Minibinder design against a bacterial transporter

The target is a bacterial transporter, possibly a single domain of it.

Target sequence: MADDIASDGNEDELEVTVNINTADAETLASVLDGVGLSRAHAIVTYREDHGLFYSAEELSAVRGVGITTVQKNVSKIVTE

Starting binder sequence: SLNLSGLNPDNLSLEELKELAKRIIEEVRDHPFFKFLKMRGERVIELIEEGKDREAIRHGRNLAGAATQIFEKYMDVSPENIEHLKRAEKNLQ

In silico complex, binder last:
């Protein structure tokens, strides 16, 4: 019961979030619209190569992930 | 415009990383989308001021890499840099 505020149970009414600094590629691909598994692996590679993301906007530095993709997912992204 | 072509972060001294961080901070200012580069640059300078040189070098190298990815995608680069990158891509066989 540590997070009953965060789990209202209806995903159509509750927006799921993902931590881009800790989530694995499969989770990133499942949550982020317009990000398939190949791009999700690129996200993981980027944070291994350049250090943790400082903001959602930094996803635009990942090859294949553009500003438009970041903007449509901004409300789903946390970094801590 | 800031030109990062030919930059190898591993060859930069701490003083050069400090100057790079300052230039990146000025280039992006408070751009609402690229402000993360300013945040990374400010961290490098903070670590230098705290005397944490090894951490400052690590963060400075990370900053340089992140900035290179962004500037190659979204910011103006000189024509020589563009032609150099095109030649390098053709020769990666």
């Amino acid at each position: 019961m540590a997070d009953d505020i965060a789990s209202d149970g209806n995903e159509d009414e509750l927006e799921v979030t993902v931590n881009i600094n800790t989530a694995d590629a499969e989770t990133l691909a499942s949550v982020l619209d317009g990000v398939g598994l190949s791009r999700a692996h690129a996200i993981v590679t980027y944070r291994e190569d350049h250090g943790l993301f400082y903001s959602a906007e930094e996803l635009s530095a990942v090859r294949g992930v553009g500003i438009t993709t970041v903007q449509k997912n901004v409300s789903k992204i946390v970094t801590e | 415009s800031l030109n990062l072509s030919g930059l190898n972060p591993d060859n930069l001294s701490l003083e050069e990383l400090k100057e790079l961080a300052k230039r990146i901070i000025e280039e992006v200012r408070d751009h609402p989308f690229f402000k993360f580069l300013k945040m990374r640059g400010e961290r490098v300078i903070e670590l230098i001021e705290e005397g944490k040189d090894r951490e400052a070098i690590r963060h400075g190298r990370n900053l340089a890499g992140a900035a290179t990815q962004i500037f190659e995608k979204y910011m103006d680069v000189s024509p020589e840099n563009i032609e150099h990158l095109k030649r390098a891509e053709k020769n990666l066989q």

All structures and outcomes here are computed predictions, and no binding has been measured.

In round 1, swapping in Q69A is predicted to leave the binder about as good as before. Binder Q69, on helix 3, rests against target A61, while alanine only grazes A61 and Y46. The glutamine's contact seems to contribute little. The starting design remains the template, the best design so far and the one that receives the next substitutions.

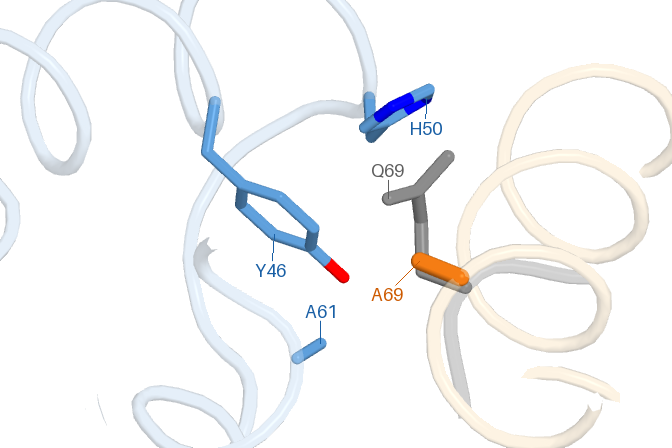
Q69A near target Y46, H50 and A61, with the old side chain gray, the new one orange and target residues blue. These views use one predicted model apiece and draw its polar contacts as dashes; the text follows the consensus of the predictions, so the two can differ.

In round 2, the predicted effect of G65L+K73F+Y74H is strongly negative. In the template, binder K73 hydrogen bonds to the backbone of target S60, V62 and V65, and binder Y74 bonds to the S60 backbone and lies against I67. Phenylalanine cannot donate such bonds, and leucine adds bulk where glycine skims target H50. The variant cannot be placed reliably on the target, so its contacts are unknown.

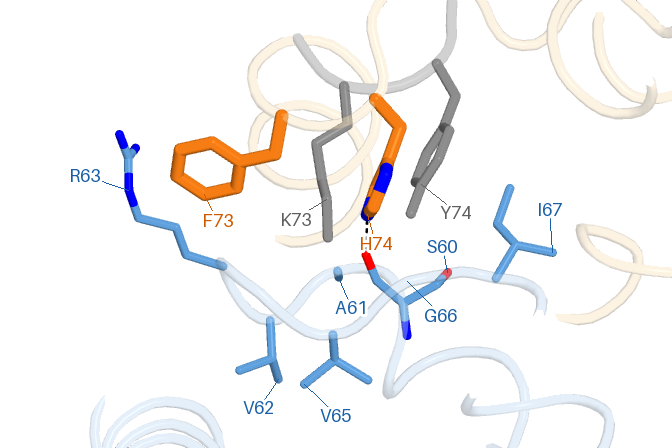
K73F and Y74H beside target S60, V62, V65 and I67.

In round 3, H59I+A66V+K73S is expected to lower affinity sharply. On helix 3, I59 gives up the histidine's faint contact with target Y54, while V66 settles against target Y46 and H50, which alanine hardly reaches. Binder N62 gains a bond to the H50 backbone, and binder K86 meets target Q71. However, serine at 73 is too short to reach the lysine's backbone partners, a loss that plausibly outweighs the gains.

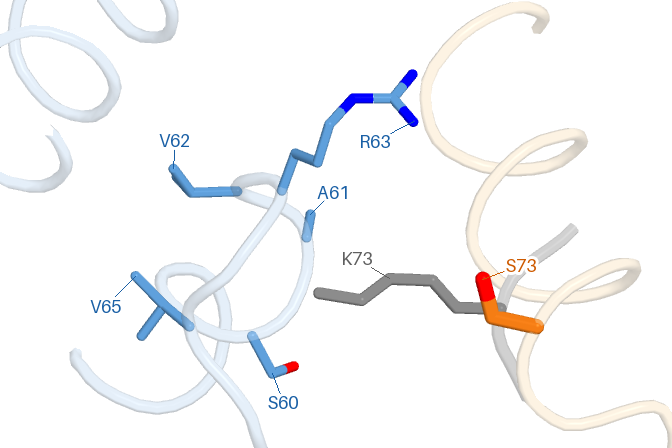
K73S beside target S60, V62 and V65.

In round 4, with F36L+R43K+I70K installed, the binder is predicted to be far inferior. The template's F36, on helix 2, lies against target E57 and E58, its R43 brushes Y54, and its I70 covers A61. Trading a flat ring for leucine and a hydrophobic contact for a charge could each be costly, but no dependable complex emerges to tell them apart.

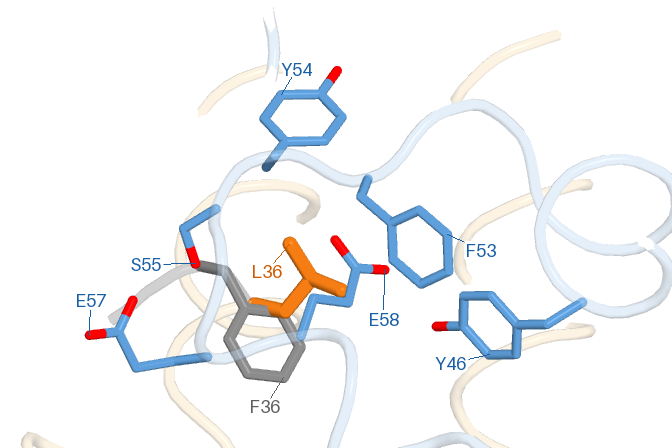
F36L near target Y54, E57 and E58, with the variant overlaid on the template's pose.

In round 5, swapping in M39F+K73I gives a much weaker predicted binder. Phenylalanine at binder position 39, on helix 2, keeps the methionine's contact with target Y54. Isoleucine at 73 only skims target A61 and has no amine to offer the backbone carbonyls. Binder Q69 picks up hydrogen bonds to target H50 and the A61 backbone, apparently too little to replace the lysine's.

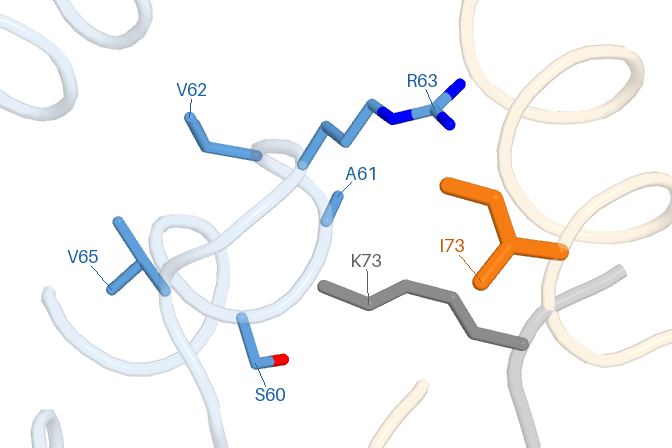
K73I beside target S60, A61, V62 and V65.

In round 6, the computed effect of F36N+Q69D is heavily negative, and the binder finds no trustworthy placement. Asparagine lacks the broad face that binder F36 presents to target E57 and E58. Aspartate, replacing the glutamine next to target A61, brings negative charge toward an already acidic patch. Either could be responsible.

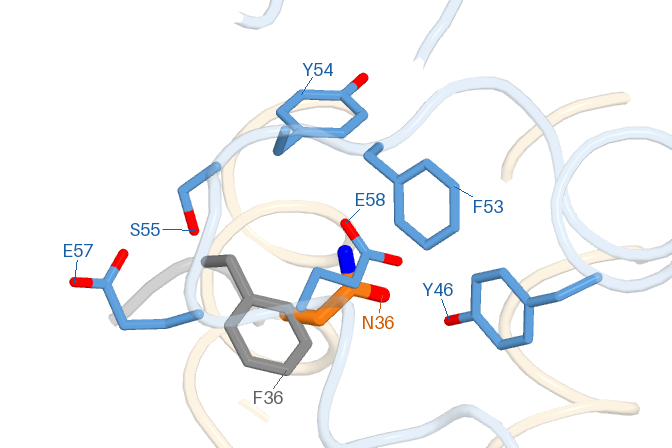
F36N near target E57 and E58, with the variant superposed on the template's pose.

In round 7, M39V+G65T is expected to reduce affinity greatly. Binder V39 still touches target Y54, T65 meets target Y46 and H50 more fully than glycine does, and binder F34 reaches target I67. Meanwhile binder R40, on helix 2, loses its hydrogen bonds to the backbone of target H50, G51 and L52. The new packing may come at the expense of the arginine's fit.

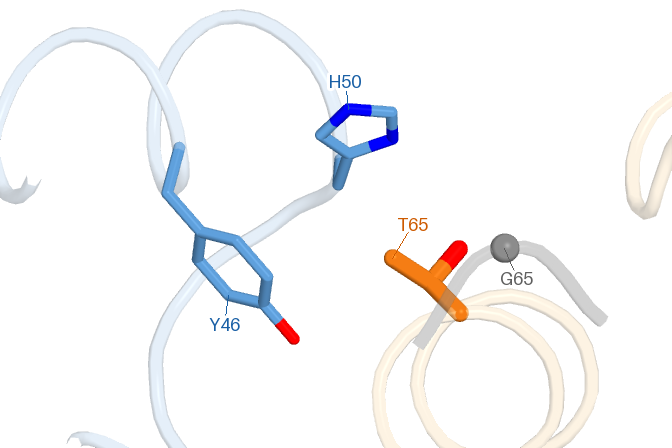
G65T beside target Y46 and H50.

In round 8, with R40I+Q69S+Y74M installed, the modelled binder is much poorer. Binder I40 stays against target Y54 but forfeits the arginine's backbone bonds and its salt bridge to target E58. Binder M74 keeps target I67 but has no hydroxyl for the S60 backbone. The binder shifts, and its F33 leaves S60. New hydrogen bonds, from binder S69 to target A61 and from binder N62 to target Y46 and H50, do not appear to compensate.

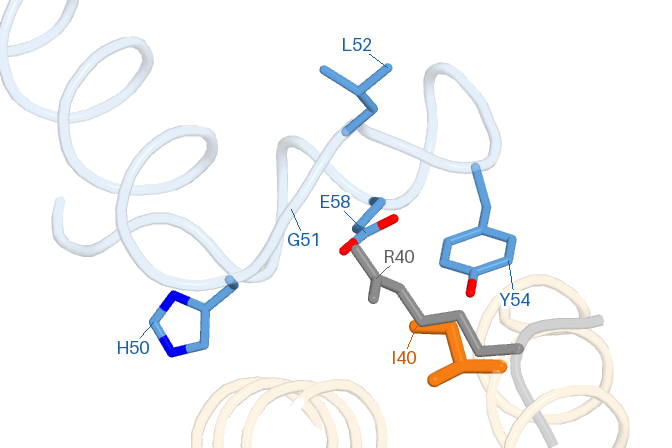
R40I among target H50, G51, L52, Y54 and E58.

In round 9, swapping in I70K alone is predicted to weaken binding greatly. The lysine still lies on target A61 and adds a hydrogen bond to S60, while binder Q69 bonds to target H50. Yet F33, in the binder loop before helix 2, loses its packing on target E57, S60 and V70. The compact, hydrophobic isoleucine probably helps seat that ring, which seems worth more than the added polar contacts.

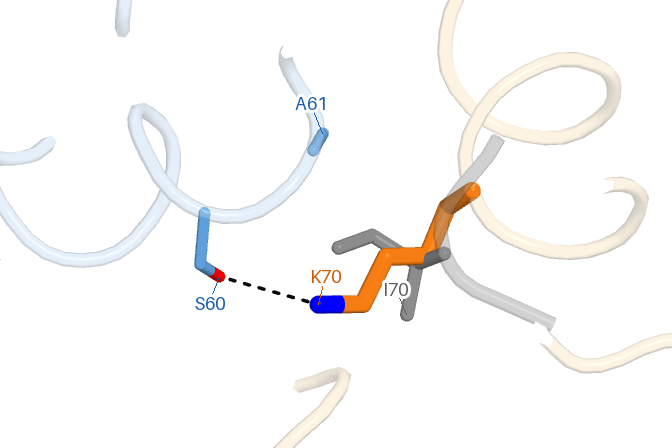
I70K beside target S60 and A61.

In round 10, the modelled effect of F33T+F36Y+Y74E is severely negative, with no credible bound arrangement. Threonine is too small to span target E57, S60, I67, V70 and Q71 as binder F33 does. Glutamate at 74 replaces a ring on target I67 with a charge, and tyrosine at 36 adds a hydroxyl near the target's glutamates. Their separate costs are unknown.

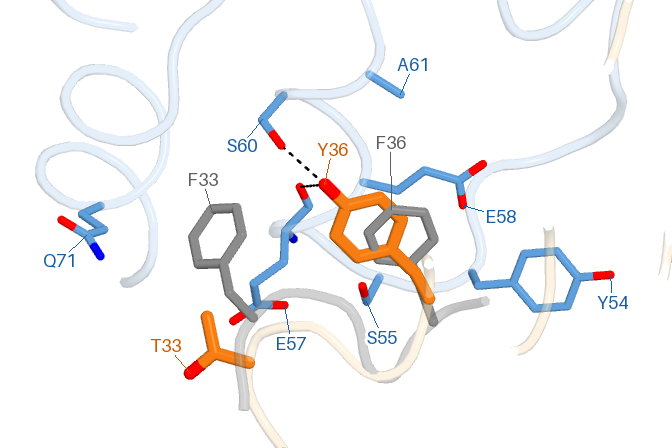
F36Y and F33T near target E57, E58, S60 and Q71.

In round 11, F33Y+F36H+M39L is expected to cut affinity steeply. These substitutions look conservative, but they make both binder rings around target E57 more polar and put a branched side chain where methionine meets target Y54. The rings may need to be nonpolar, although the variant's position is too uncertain to show this.

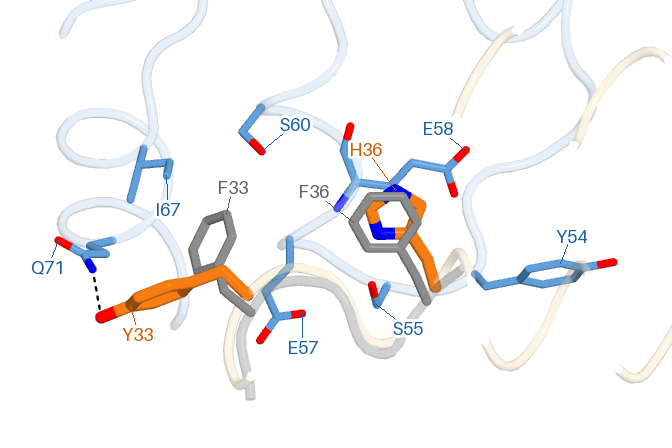
F33Y and F36H near target E57, E58, S60, I67 and Q71.

In round 12, with A66V+Q69A installed, the binder is predicted to be superior, and it becomes the template. Binder V66 rests on target Y46 and H50, which alanine only grazes, and binder N62 gains a hydrogen bond to the H50 backbone. Binder A69 keeps just a light contact with target A61. Since Q69A alone is neutral, the gain points to valine filling spare room, at least alongside A69. This also suggests that round 3 suffers from its other substitutions.

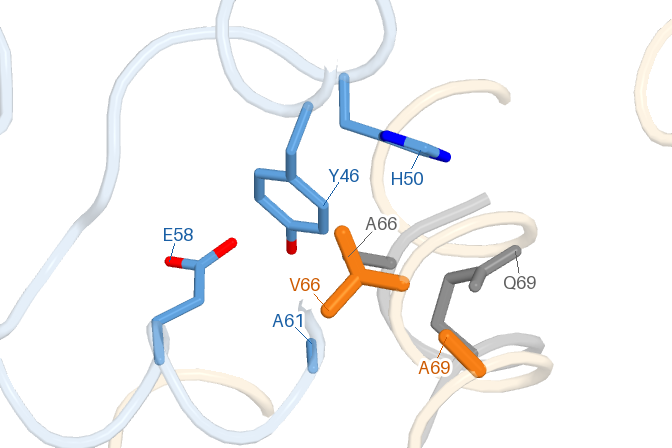
A66V and Q69A near target Y46, H50, E58 and A61.

In round 13, swapping in F34K+F36V leaves a far weaker predicted binder than the new template. Lysine at binder loop position 34 drops the phenylalanine's light contacts with target S60 and I67. Valine at 36 reaches target E58 but not E57, and binder F33 slips off target V70 and Q71. Binder Y74 recovers its bond to the S60 backbone, but the neighboring phenylalanines appear to work as a group.

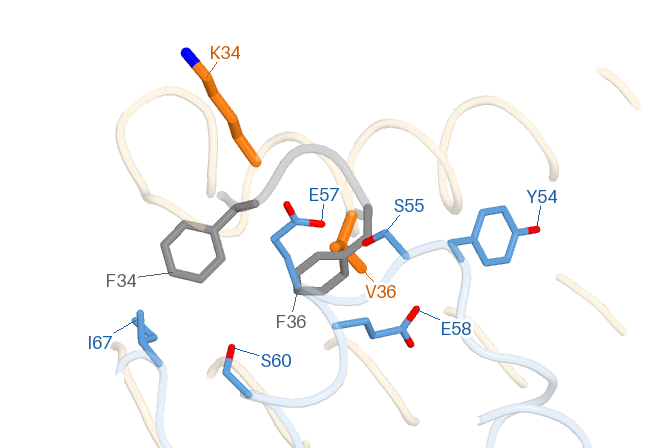
F36V and F34K near target E57, E58, S60 and I67.

In round 14, the predicted effect of N81A is positive, and it is carried into the template. Neither residue at this helix 4 position has a lasting contact with the target. Elsewhere, binder F34 settles on target I67 and binder Y74 bonds to the S60 backbone, while binder F33 loses S60 and binder R40 loses its bond to G51. Alanine may steady the helix, but these mixed changes do not clearly explain the gain.

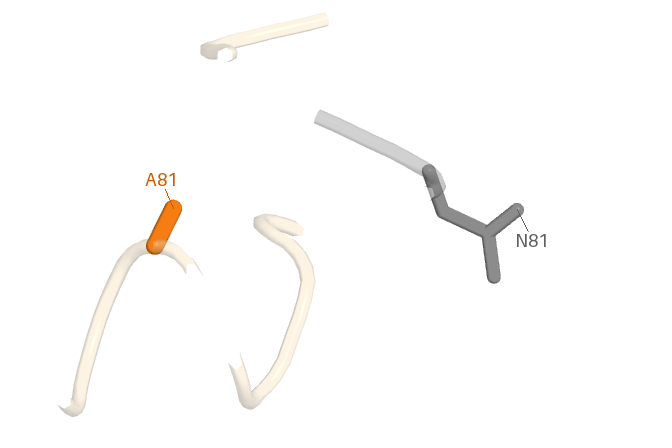
N81A, with the old binder overlaid on the new pose and no target residue near enough to draw.

In round 15, F34L+F36W+Y74V is expected to lower affinity substantially. Binder W36 keeps target E57 and E58 and extends to A61. However, L34 and V74 both lose hold of target I67, and valine cannot make the tyrosine's bond to the S60 backbone. Binder F33 regains S60 but leaves V70 and Q71. A bigger ring at 36 does not seem to make up for less aromatic cover around I67.

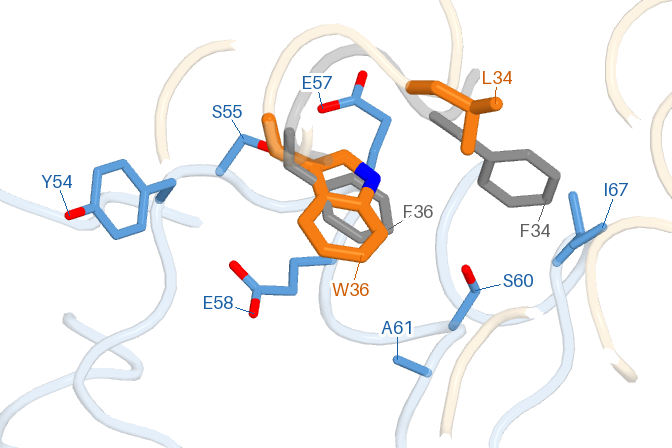
F36W and F34L near target E57, E58, A61 and I67.

In round 16, with N3H+T68I+E80S installed, the binder is predicted to be better, and the template takes all three. The positions lie in the binder's N-terminal loop, helix 3 and helix 4, and none touches the target consistently before or after. The contacts do not explain the improvement, and no single substitution can be credited.

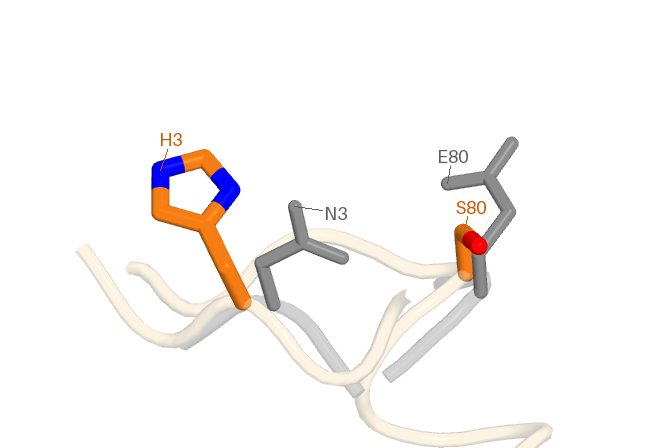
N3H and E80S, with no target residue close enough to draw.

In round 17, swapping in R40F+K73D yields a much weaker binder in the prediction. Binder F40 retains target Y54 but loses the E58 salt bridge and the backbone bonds to H50 and L52. Binder D73 makes no stable contact, as might be expected of a short, negative side chain facing carbonyl oxygens. Binder V66 also parts from target H50, and binder Y74 loses its bond to S60.

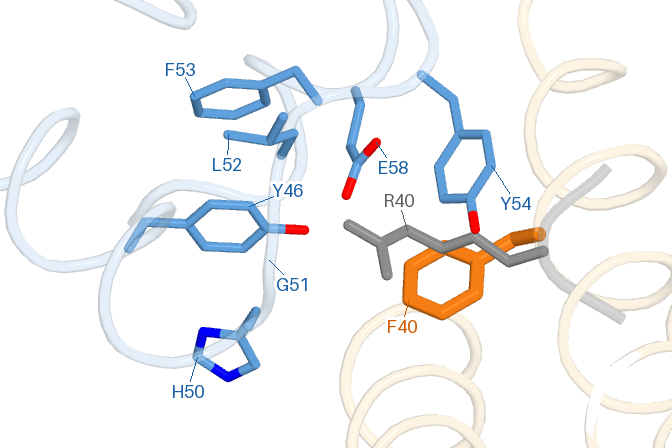
R40F among target H50, L52, Y54 and E58.

The best design overall is the round 16 template, which carries N3H+A66V+T68I+Q69A+E80S+N81A. It is predicted to bind far better than the starting design, with a confidently modelled interface.

Final binder sequence: SLHLSGLNPDNLSLEELKELAKRIIEEVRDHPFFKFLKMRGERVIELIEEGKDREAIRHGRNLAGVAIAIFEKYMDVSPSAIEHLKRAEKNLQ

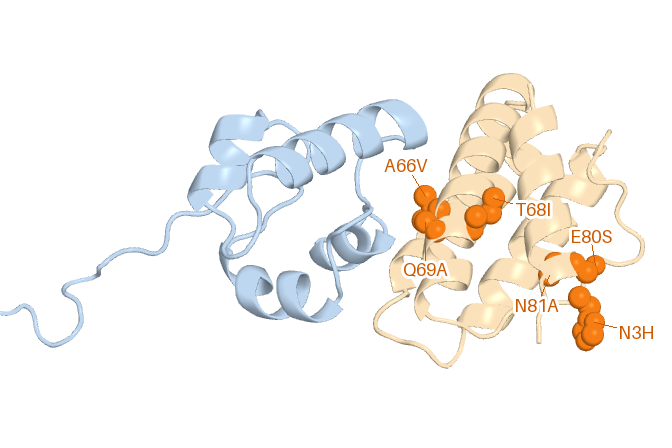
The whole final complex, with the target pale blue, the binder pale orange and side chains that differ from the start as orange spheres.

The predictions favor long, positively charged hydrogen bond donors at two binder positions. R40 reaches the backbone of target H50 and L52 and pairs with E58, while K73 engages the backbone of S60, V62 and V65. Every variant replacing either fares much worse, though always with other substitutions present.

Between these anchors, the predictions favor aromatic and hydrophobic cover. Binder F33 spans target E57, S60, I67, V70 and Q71, binder F36 lies on E57 and E58, and binder F34 and Y74 share I67, with the tyrosine also bonding to the S60 backbone. Binder M39 meets target Y54, and I70 covers A61. Beside target H50, valine is preferred to alanine at binder position 66, with N62 bonding to the backbone nearby. Alanine suffices at 69, and positions away from the interface offer further predicted gains.

The changes to avoid, on these predictions, are lysine at binder position 70 and combinations that remove either basic anchor, replace the aromatic rings or enlarge G65. New contacts repeatedly fail to pay off when they come at the cost of the anchors' backbone bonds or the packing of F33.